Q: The target is amicyanin, with this sequence: MRLISRRTMLAILAGMSFAPAVAARADTQLHVIEIDKMKFGAAPAEIHVGDTIVWKNIDLVKHTATARDGSFDIDLPRKSQDSMIVKTPGTVEVYCRYHPGMIMTLVVTA

The starting antibody Fv, numbered sequentially along each chain, is: VH: QVQLVQSGAEVKKPGASVKVSCKASGYTFTSHKINWVRQAPGQGLEWMGEINPNKGFTYYDEKFQGRVTMTRDTSISTAYMELSRLRSDDTAVYYCARTGPPGTPDLAYWGQGTTVTVSS VL: DIQMTQSPSFLSASVGDRVTITCRASQSIDDYLAWYQQKPEKAPKRLIYKASNLASGVPSRFSGSGSGTEFTLTISSLQPEDFATYYCQQVYPPPYTFGQGTKLEIK

Co-folded model of the target and the binder:
């Protein structure tokens, strides 16, 4: 997992004419969302395009993290985890296909 | 364009097994789930189960649990459905179908169907 | 499991008629409902997804409505090529069950 909050490395701008024009990579962040007791854990406060979300199922039953808009559908067997890279800005409702009343909202900014 | 091409018709005796293939093209095979749906002669559609080709995870309708196995080979973009201990009432057309976008389980694209006849 | 009940099971209508087919779920499925058309000897074709969204390439005379437990498929002006059997499917929790079908014949 990358611990960078942006994909672009910041160009070195030390006020000197010799600094190379390097394409700055944004640091990307890793967010862990646990699933326990038939609930999604709290939504991360700030999620940006390019960040990684790790869905960690600590329940004894299988779940999914499924976007209502169809942008992702992550299968999560019992006591397992999986990750995804966030690709689209906006607000997305996430639910479990096996337990459709189990929902949360993610807010993603560019 | 998305295409699902299924294997040819099968005639089986009771007690045998059948394995139907579904070759996908026109999209990234691991990006969408494959469902299997059957239809007995003169009857409606019956959902059998699904496979997520990414990691091979499956979910089966309880009535087929223990007799159905859904698999895939990602190197040739092909899904498989195997039904064991066949009975005469397993005579049907078997369809594979691909979901729409990943979080929408409705069935956007269908194979042509595979007729399986189970008779003595 | 969620049971889906379609009505009517059989429908006879004339070209140009407005046709309505109803689907009832045994419990709420929000808007997770799809409609399919199947002609004899052919695979089903998706018409509507998420209760009201018209699938690509489907004529605008088809429309879907409803949420919760009651859903309708409407054909605003029936055409000769609309002879088919129509199925609803709930796609809320698996197993993703189908209605028993509505066979539409033209008088």
């Amino acid at each position: 997992m990358r611990l960078i909050s942006r994909r672009t490395m910041l160009a070195i701008l030390a006020g000197m004419s010799f600094a190379p024009a390097v394409a700055a990579r944004a640091d990307t962040q890793l967010h862990v969302i646990e699933i326990d007791k038939m609930k999604f854990g709290a939504a991360p406060a700030e999620i940006h395009v390019g960040d990684t979300i790790v869905w960690k199922n600590i329940d004894l039953v299988k779940h999914t993290a499924t976007a209502r808009d169809g942008s992702f559908d992550i299968d999560l067997p019992r006591k397992s985890q999986d990750s995804m890279i966030v690709k689209t800005p906006g607000t997305v409702e996430v639910y479990c296909r096996y337990h459709p009343g189990m929902i949360m909202t993610l807010v993603v900014t560019a | 364009q998305v295409q699902l091409v299924q294997s040819g018709a099968e005639v089986k005796k009771p007690g045998a097994s059948v394995k139907v293939s579904c070759k996908a093209s026109g999209y990234t095979f691991t990006s969408h789930k494959i469902n299997w749906v059957r239809q007995a002669p003169g009857q409606g559609l019956e959902w059998m189960g699904e496979i997520n080709p990414n990691k091979g995870f499956t979910y089966y309708d309880e009535k087929f649990q223990g007799r159905v196995t859904m698999t895939r080979d990602t190197s040739i973009s092909t899904a498989y459905m195997e039904l064991s201990r066949l009975r005469s009432d397993d005579t049907a057309v078997y369809y594979c179908a691909r979901t729409g976008p990943p979080g929408t389980p409705d069935l956007a694209y269908w194979g042509q169907g595979t007729t399986v006849t189970v008779s003595s | 499991d969620i049971q889906m009940t379609q009505s009517p099971s059989f429908l006879s209508a004339s070209v140009g008629d407005r046709v309505t087919i109803t689907c009832r779920a045994s419990q709420s499925i929000d808007d997770y409902l799809a409609w399919y058309q199947q002609k004899p000897e052919k695979a089903p074709k998706r018409l509507i997804y998420k209760a009201s969204n018209l699938a690509s390439g489907v004529p605008s005379r088809f429309s879907g409505s409803g949420s919760g437990t009651e859903f309708t498929l409407t054909i605003s002006s029936l055409q000769p090529e609309d002879f088919a059997t129509y199925y609803c499917q709930q796609v809320y929790p698996p197993p993703y069950t189908f209605g028993q079908g509505t066979k539409l014949e033209i008088k």

A: Every structure and binding outcome here is a prediction drawn from a modelled interface, not a measurement.

Q: The first trial changes VH proline 101 to glutamate and VL aspartate 31 to serine. The proline rests against target Gly70, and the aspartate forms a salt bridge with target Arg68. Does the pair favour or disfavour binding?

A: It is predicted to disfavour binding, and the variant has no reliable pose. Losing the salt bridge or a loop-stiffening proline could be responsible. The starting design remains the parent, the best so far, on which each trial builds.

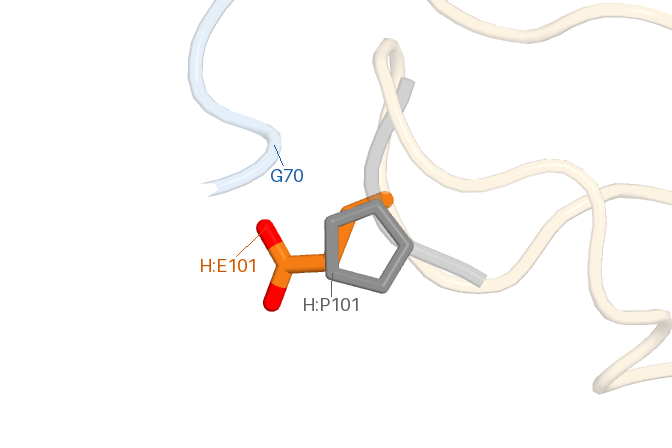
VH proline 101 to glutamate beside target Gly70, with the old side chain gray, the new one orange and the target blue. These views use one predicted model apiece and draw its polar contacts as dashes; the text follows the consensus of the predictions, so the two can differ.

Q: VH Lys33, in CDR-H1, forms salt bridges with target Asp73 and Asp75, close to the like charge of target Arg97. Would you expect lysine 33 to tyrosine to help engagement?

A: No, it is expected to hinder engagement severely. No dependable pose emerges, but a neutral ring cannot balance two carboxylates, which probably outweighs any relief from repulsion by the arginine.

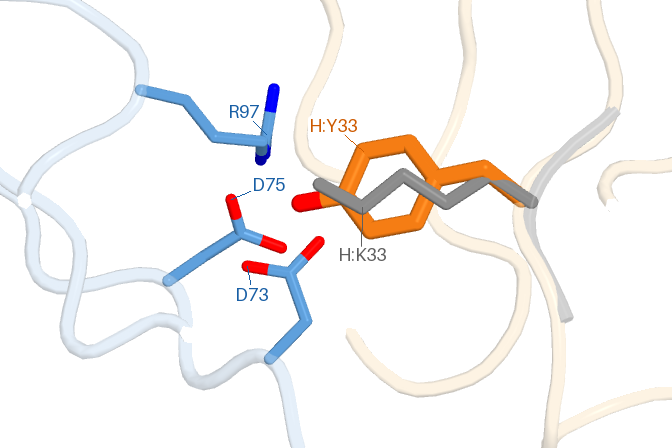
VH lysine 33 to tyrosine, overlaid on the parent's pose, with target Asp73, Asp75 and Arg97.

Q: VH Phe57 lies against target Asp75 and Pro77, while VL Tyr96 hydrogen-bonds to target Arg97. What happens to affinity with VH phenylalanine 57 to tryptophan plus VL tyrosine 96 to arginine?

A: Predicted affinity falls sharply, and the new contacts are uncertain. The added arginine may repel target Arg97, or the larger tryptophan may fit poorly. This trial cannot separate the two.

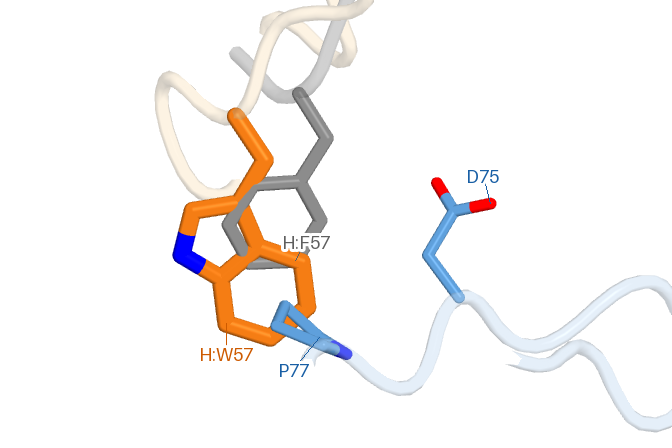
VH phenylalanine 57 to tryptophan, with target Asp75 and Pro77.

Q: VH Gly103, in CDR-H3, just grazes target Thr66, Ala67, Gly70, Phe72, Asp73 and Tyr95. How should glycine 103 to asparagine rank against the parent?

A: Below it in predicted binding. There is no trustworthy pose to explain why, though a short amide might be partly buried here without finding hydrogen-bond partners.

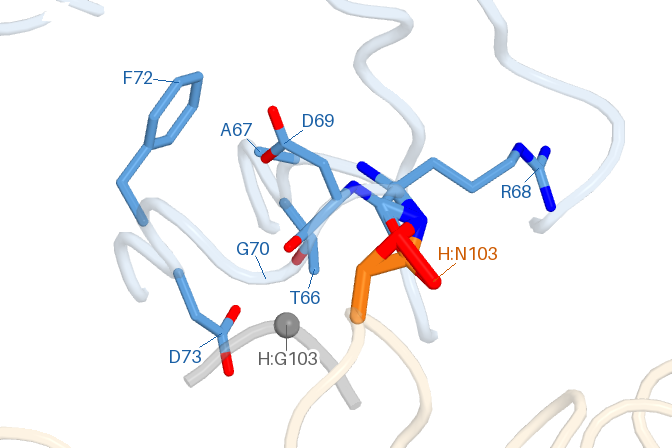
VH glycine 103 to asparagine, with target Thr66 through Gly70, Phe72 and Asp73.

Q: Take VH glycine 103 to threonine with VL tyrosine 96 to serine, replacing that same glycine and the hydrogen-bond partner of target Arg97. Does the Fv bind better?

A: No, it is predicted to bind far worse, with no clear placement. Serine keeps a hydroxyl but is probably too short to reach the arginine, and threonine's branching may strain CDR-H3.

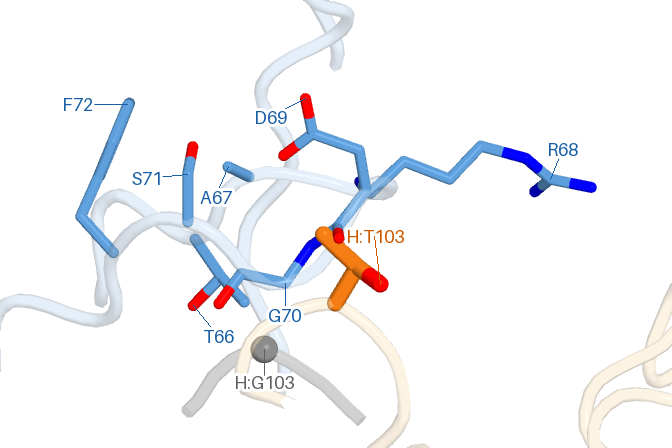
VH glycine 103 to threonine, overlaid on the parent's pose, with target Thr66 through Phe72.

Q: Does VH lysine 33 to aspartate, at the position bridging target Asp73 and Asp75, favour or disfavour binding?

A: It strongly disfavours binding in the prediction. The geometry is unresolved, but an acid facing two acids would likely turn attraction into repulsion. Nearby target Arg97 does not appear to compensate.

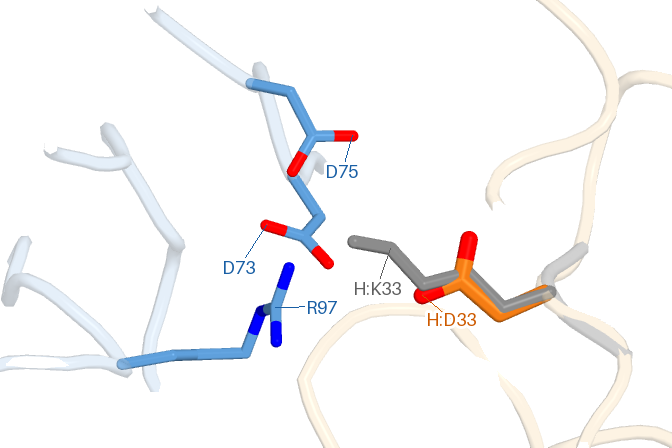
VH lysine 33 to aspartate, overlaid on the parent's pose, with target Asp73, Asp75 and Arg97.

Q: Would you expect VH glycine 103 to isoleucine to help, given the glycine's faint contact around target Gly70 and Phe72?

A: No, it is expected to hinder engagement, and its contacts cannot be assigned. Like threonine, isoleucine branches right beside the backbone, which this part of the loop may accommodate poorly.

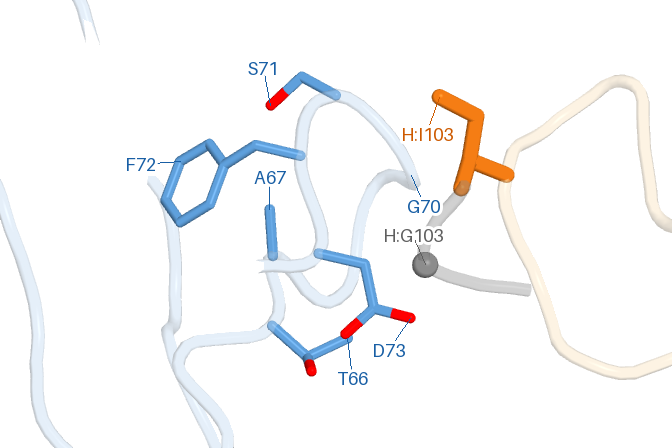
VH glycine 103 to isoleucine, overlaid on the parent's pose, with target Thr66, Ala67 and Gly70 through Asp73.

Q: Next come VH phenylalanine 57 to tyrosine and VL tyrosine 32 to glutamate. The phenylalanine touches target Asp75 and Pro77; VL Tyr32 hydrogen-bonds to target Arg68 and leans on both it and target Tyr95. What happens to affinity?

A: Predicted affinity rises, and both mutations enter the parent. VH Tyr57 keeps the same packing partners, while VL Glu32 replaces the old ring's contacts with a salt bridge to target Arg68. Either that charge pair or the added hydroxyl could account for the gain.

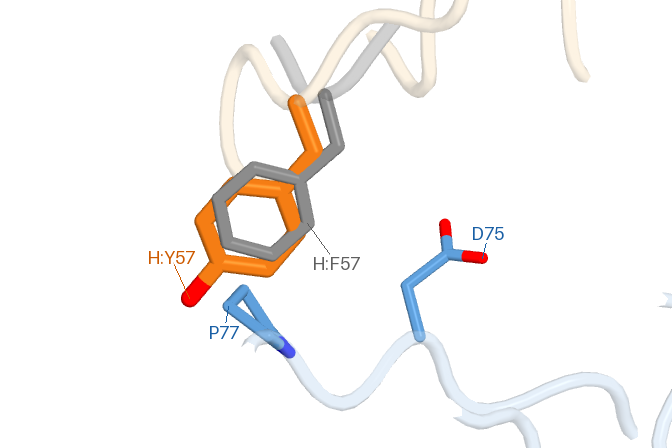
VH phenylalanine 57 to tyrosine, with target Asp75 and Pro77.

Q: How should VH lysine 33 to glutamate with VL tyrosine 96 to glutamate rank? The lysine pairs with target Asp73 and Asp75, and the tyrosine hydrogen-bonds to target Arg97.

A: Far below the parent in predicted binding, with no settled pose. VL Glu96 might in principle attract the arginine, but VH Glu33 would face two aspartates, probably repeating the earlier charge conflict.

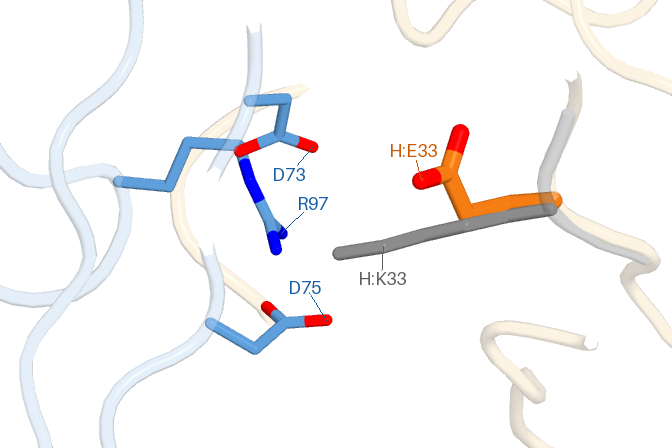
VH lysine 33 to glutamate, overlaid on the parent's pose, with target Asp73, Asp75 and Arg97.

Q: VH Pro105, in CDR-H3, only brushes target Arg97. Does proline 105 to phenylalanine improve binding?

A: No, predicted binding stays about the same, so the parent keeps proline. The ring does settle against target Thr66, Asp73 and Arg97, and the contacts do not explain why that brings no benefit.

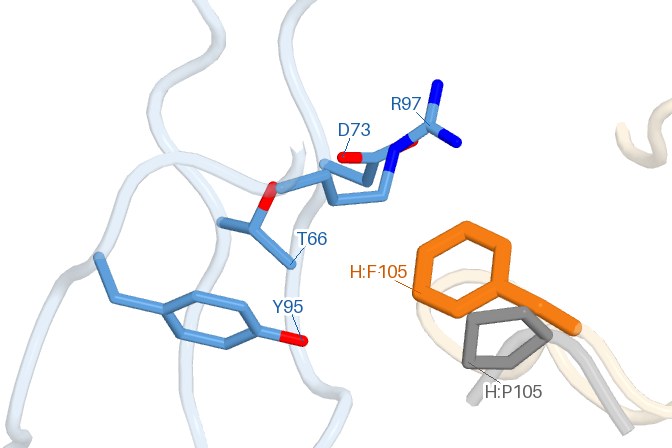
VH proline 105 to phenylalanine, with target Thr66, Asp73, Tyr95 and Arg97.

Q: Consider VH lysine 33 to tyrosine with VH threonine 99 to alanine. The lysine bridges target Asp73 and Asp75, whereas the threonine has no consistent target contact. Is binding favoured or disfavoured?

A: It is predicted to be heavily disfavoured, and the pose is uncertain. The tyrosine mutation was already costly alone, so the lost salt bridges are a plausible cause. Alanine offers no evident rescue.

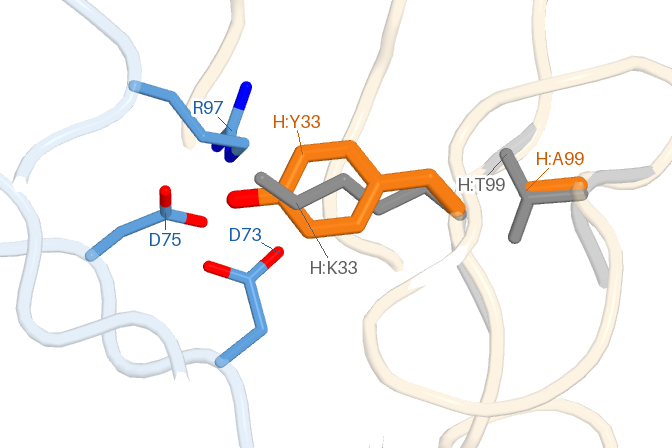
VH lysine 33 to tyrosine and threonine 99 to alanine, overlaid on the parent's pose, with target Asp73, Asp75 and Arg97.

Q: Would you expect VH glycine 103 to lysine with VL glutamate 32 to tyrosine to help? The glycine now skims target Thr66, Ala67, Asp73 and Tyr95, and the glutamate pairs with target Arg68.

A: Yes, they are expected to help greatly, and both carry forward. VH Lys103 lies against target Gly70, and their backbones share a hydrogen bond. The restored VL Tyr32 gives up the salt bridge and rests on target Tyr95. Elsewhere, VH Pro102 meets target Gly70 and VL Asp31 pairs with target Arg68, although VL Lys50 brings a like charge near that arginine.

Lysine's flexible, unbranched chain may let the loop sit in a way that asparagine, threonine and isoleucine do not, but neither mutation can take sole credit.

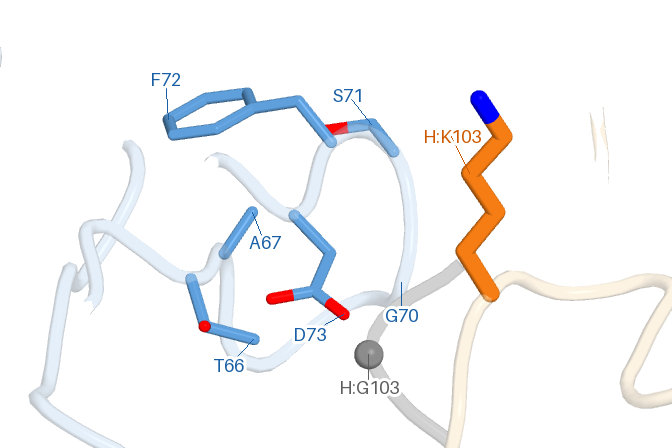
VH glycine 103 to lysine, with target Thr66, Ala67 and Gly70 through Asp73.

Q: VH Asn52 hydrogen-bonds to target Asp75, and VL Pro93 sits against target Pro100. What happens to affinity with VH asparagine 52 to leucine and VL proline 93 to serine?

A: Computed affinity drops steeply, leaving no reliable picture of the contacts. Leucine's side chain cannot donate a hydrogen bond to the aspartate, and serine may loosen CDR-L3. Either or both could matter.

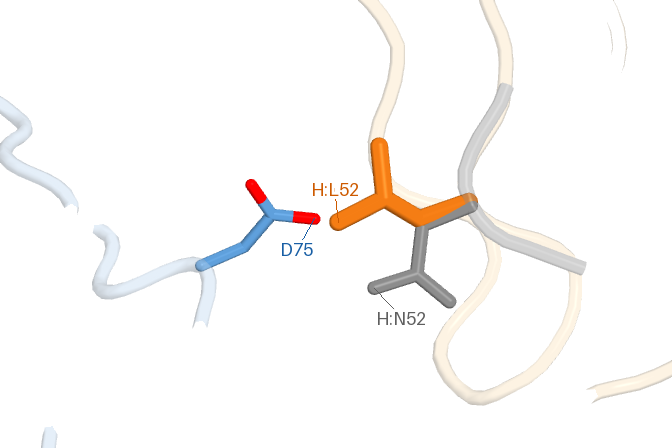
VH asparagine 52 to leucine, overlaid on the parent's pose, with target Asp75.

Q: Where does VH lysine 33 to glutamate plus VL tyrosine 92 to aspartate rank? The lysine still holds target Asp73 and Asp75, and the tyrosine contacts target Pro100.

A: Far below the parent in modelled binding. The arrangement is unclear, but repulsion from the target's aspartates is again likely, perhaps compounded by losing an aromatic face against the proline.

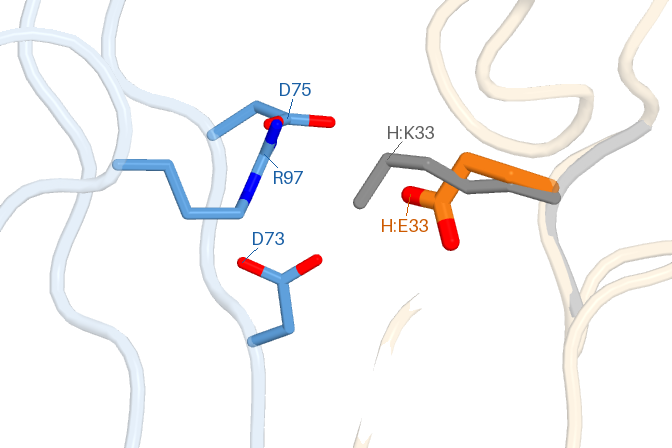
VH lysine 33 to glutamate, overlaid on the parent's pose, beside target Asp73, Asp75 and Arg97.

Q: In the current parent, VH Pro105 still makes only glancing contact with target Arg97. Does proline 105 to phenylalanine improve binding here?

A: Yes, predicted binding goes up, and this becomes the parent. The ring again covers target Thr66, Asp73 and Arg97. This time VH Lys103 also reaches target Phe72, while VL Tyr92 gains a hydrogen bond to target Arg68 and packing against target Tyr95. That arginine loses its salt bridge with VL Asp31, but also its closeness to the charge of VL Lys50.

The same mutation was neutral alongside VH Gly103 and VL Glu32, so its value seems to depend on how the surrounding loops sit.

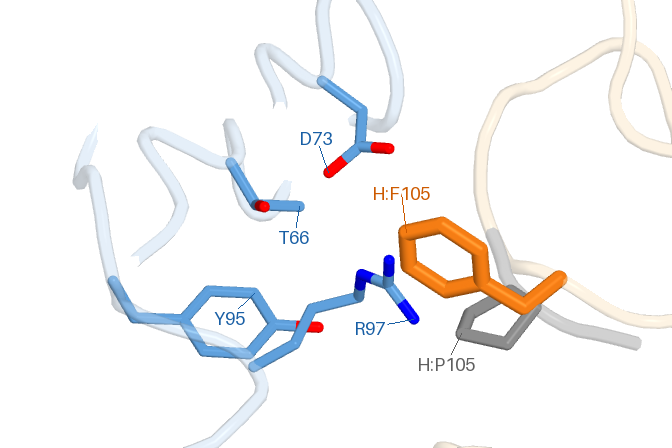
VH proline 105 to phenylalanine, beside target Thr66, Asp73, Tyr95 and Arg97.

Q: VH Tyr57, in CDR-H2, rests on target Asp75 and Pro77. Does tyrosine 57 to phenylalanine favour or disfavour binding?

A: It strongly disfavours predicted binding. Phenylalanine keeps both packing partners, and VH Lys103 even adds contact with target Asp73, so the contacts do not explain the loss. Since only the hydroxyl is removed, that group appears important, perhaps because it suits the polar surroundings.

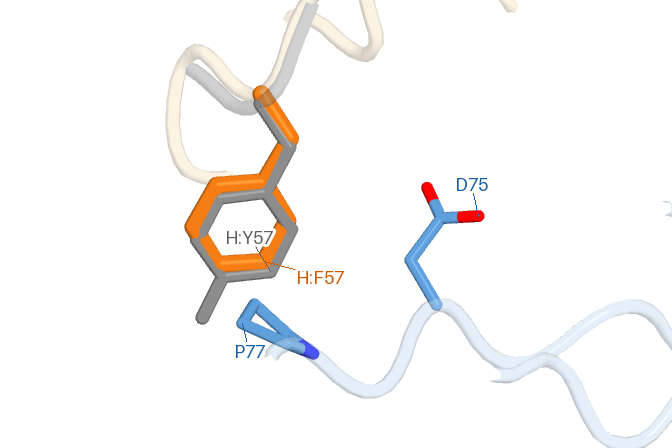
VH tyrosine 57 to phenylalanine, with target Asp75 and Pro77.

Q: Would you expect VH tyrosine 57 to isoleucine to help at that same patch, target Asp75 and Pro77?

A: No, it is expected to hinder engagement, though less than phenylalanine does. Isoleucine touches both residues too. Both replacements lack the hydroxyl, and their order suggests that an aromatic ring alone is no advantage.

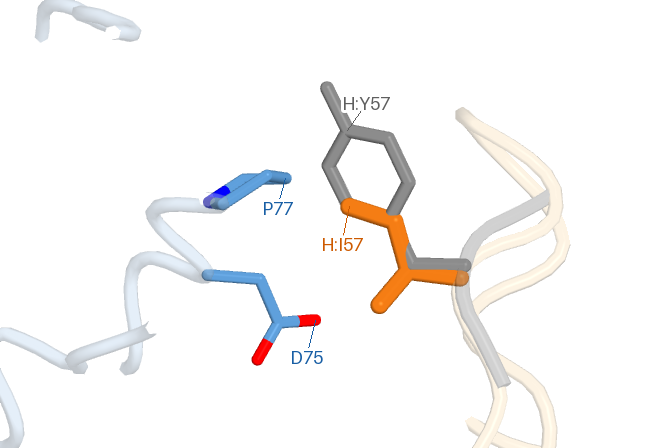
VH tyrosine 57 to isoleucine, with target Asp75 and Pro77.

Q: VH Phe105 lies across target Thr66, Asp73 and Arg97. What happens to affinity with phenylalanine 105 to lysine?

A: Predicted affinity falls a long way, and no convincing pose remains. Lysine could in principle pair with the aspartate, but it removes the broad ring and may be repelled by the arginine, unlike uncharged proline or phenylalanine.

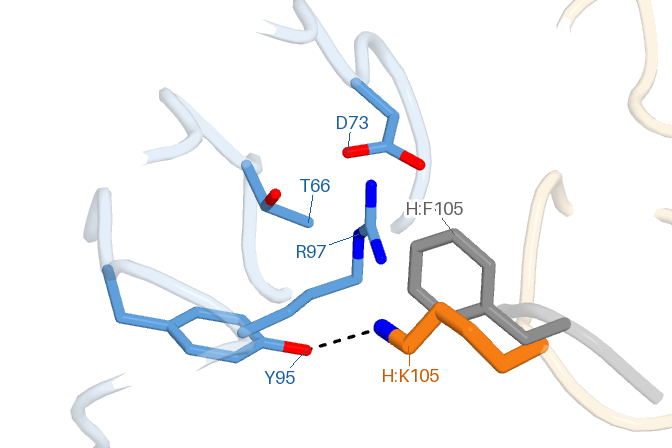
VH phenylalanine 105 to lysine, with target Thr66, Asp73, Tyr95 and Arg97.

Q: Which design ranks best overall?

A: The one carrying VH phenylalanine 57 to tyrosine, glycine 103 to lysine and proline 105 to phenylalanine, with VL back at its starting sequence. It is predicted to bind far better than the start, and its interface is modelled with confidence.

Its sequence is: VH: QVQLVQSGAEVKKPGASVKVSCKASGYTFTSHKINWVRQAPGQGLEWMGEINPNKGYTYYDEKFQGRVTMTRDTSISTAYMELSRLRSDDTAVYYCARTGPPKTFDLAYWGQGTTVTVSS VL: DIQMTQSPSFLSASVGDRVTITCRASQSIDDYLAWYQQKPEKAPKRLIYKASNLASGVPSRFSGSGSGTEFTLTISSLQPEDFATYYCQQVYPPPYTFGQGTKLEIK

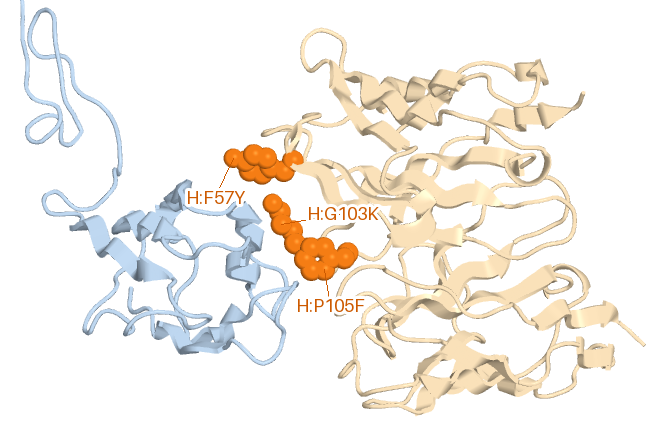
The whole final complex, with amicyanin pale blue, the Fv pale orange and side chains that differ from the start as orange spheres.

Q: What does amicyanin want from a binder?

A: The predictions favour matched charges surrounded by close packing. VH Lys33 supplies a positive charge to target Asp73 and Asp75, supported by a hydrogen bond from VH Asn52. Target Arg97 takes a salt bridge from VH Glu50 and a hydrogen bond from VL Tyr96. VH Lys55 pairs with target Asp82, and VL Asp30 with target Arg68. Of these binder residues, only VH Lys33 is tested alone.

For packing, they favour tyrosine at VH 57 against target Asp75 and Pro77, and lysine at VH 103 along target Gly70 and Phe72, accompanied by VL Tyr32 on target Tyr95. In that setting, phenylalanine suits VH 105. VL Tyr92 covers target Tyr95 and Pro100, while the untested VH Tyr59 and VL Pro94 meet target Tyr98.

They disfavour an acid or tyrosine at VH 33, phenylalanine or isoleucine at VH 57, asparagine or isoleucine at VH 103, and lysine at VH 105. Replacing VH Asn52, VL Tyr92 or VL Tyr96 also looks risky, though that evidence comes only from paired mutations.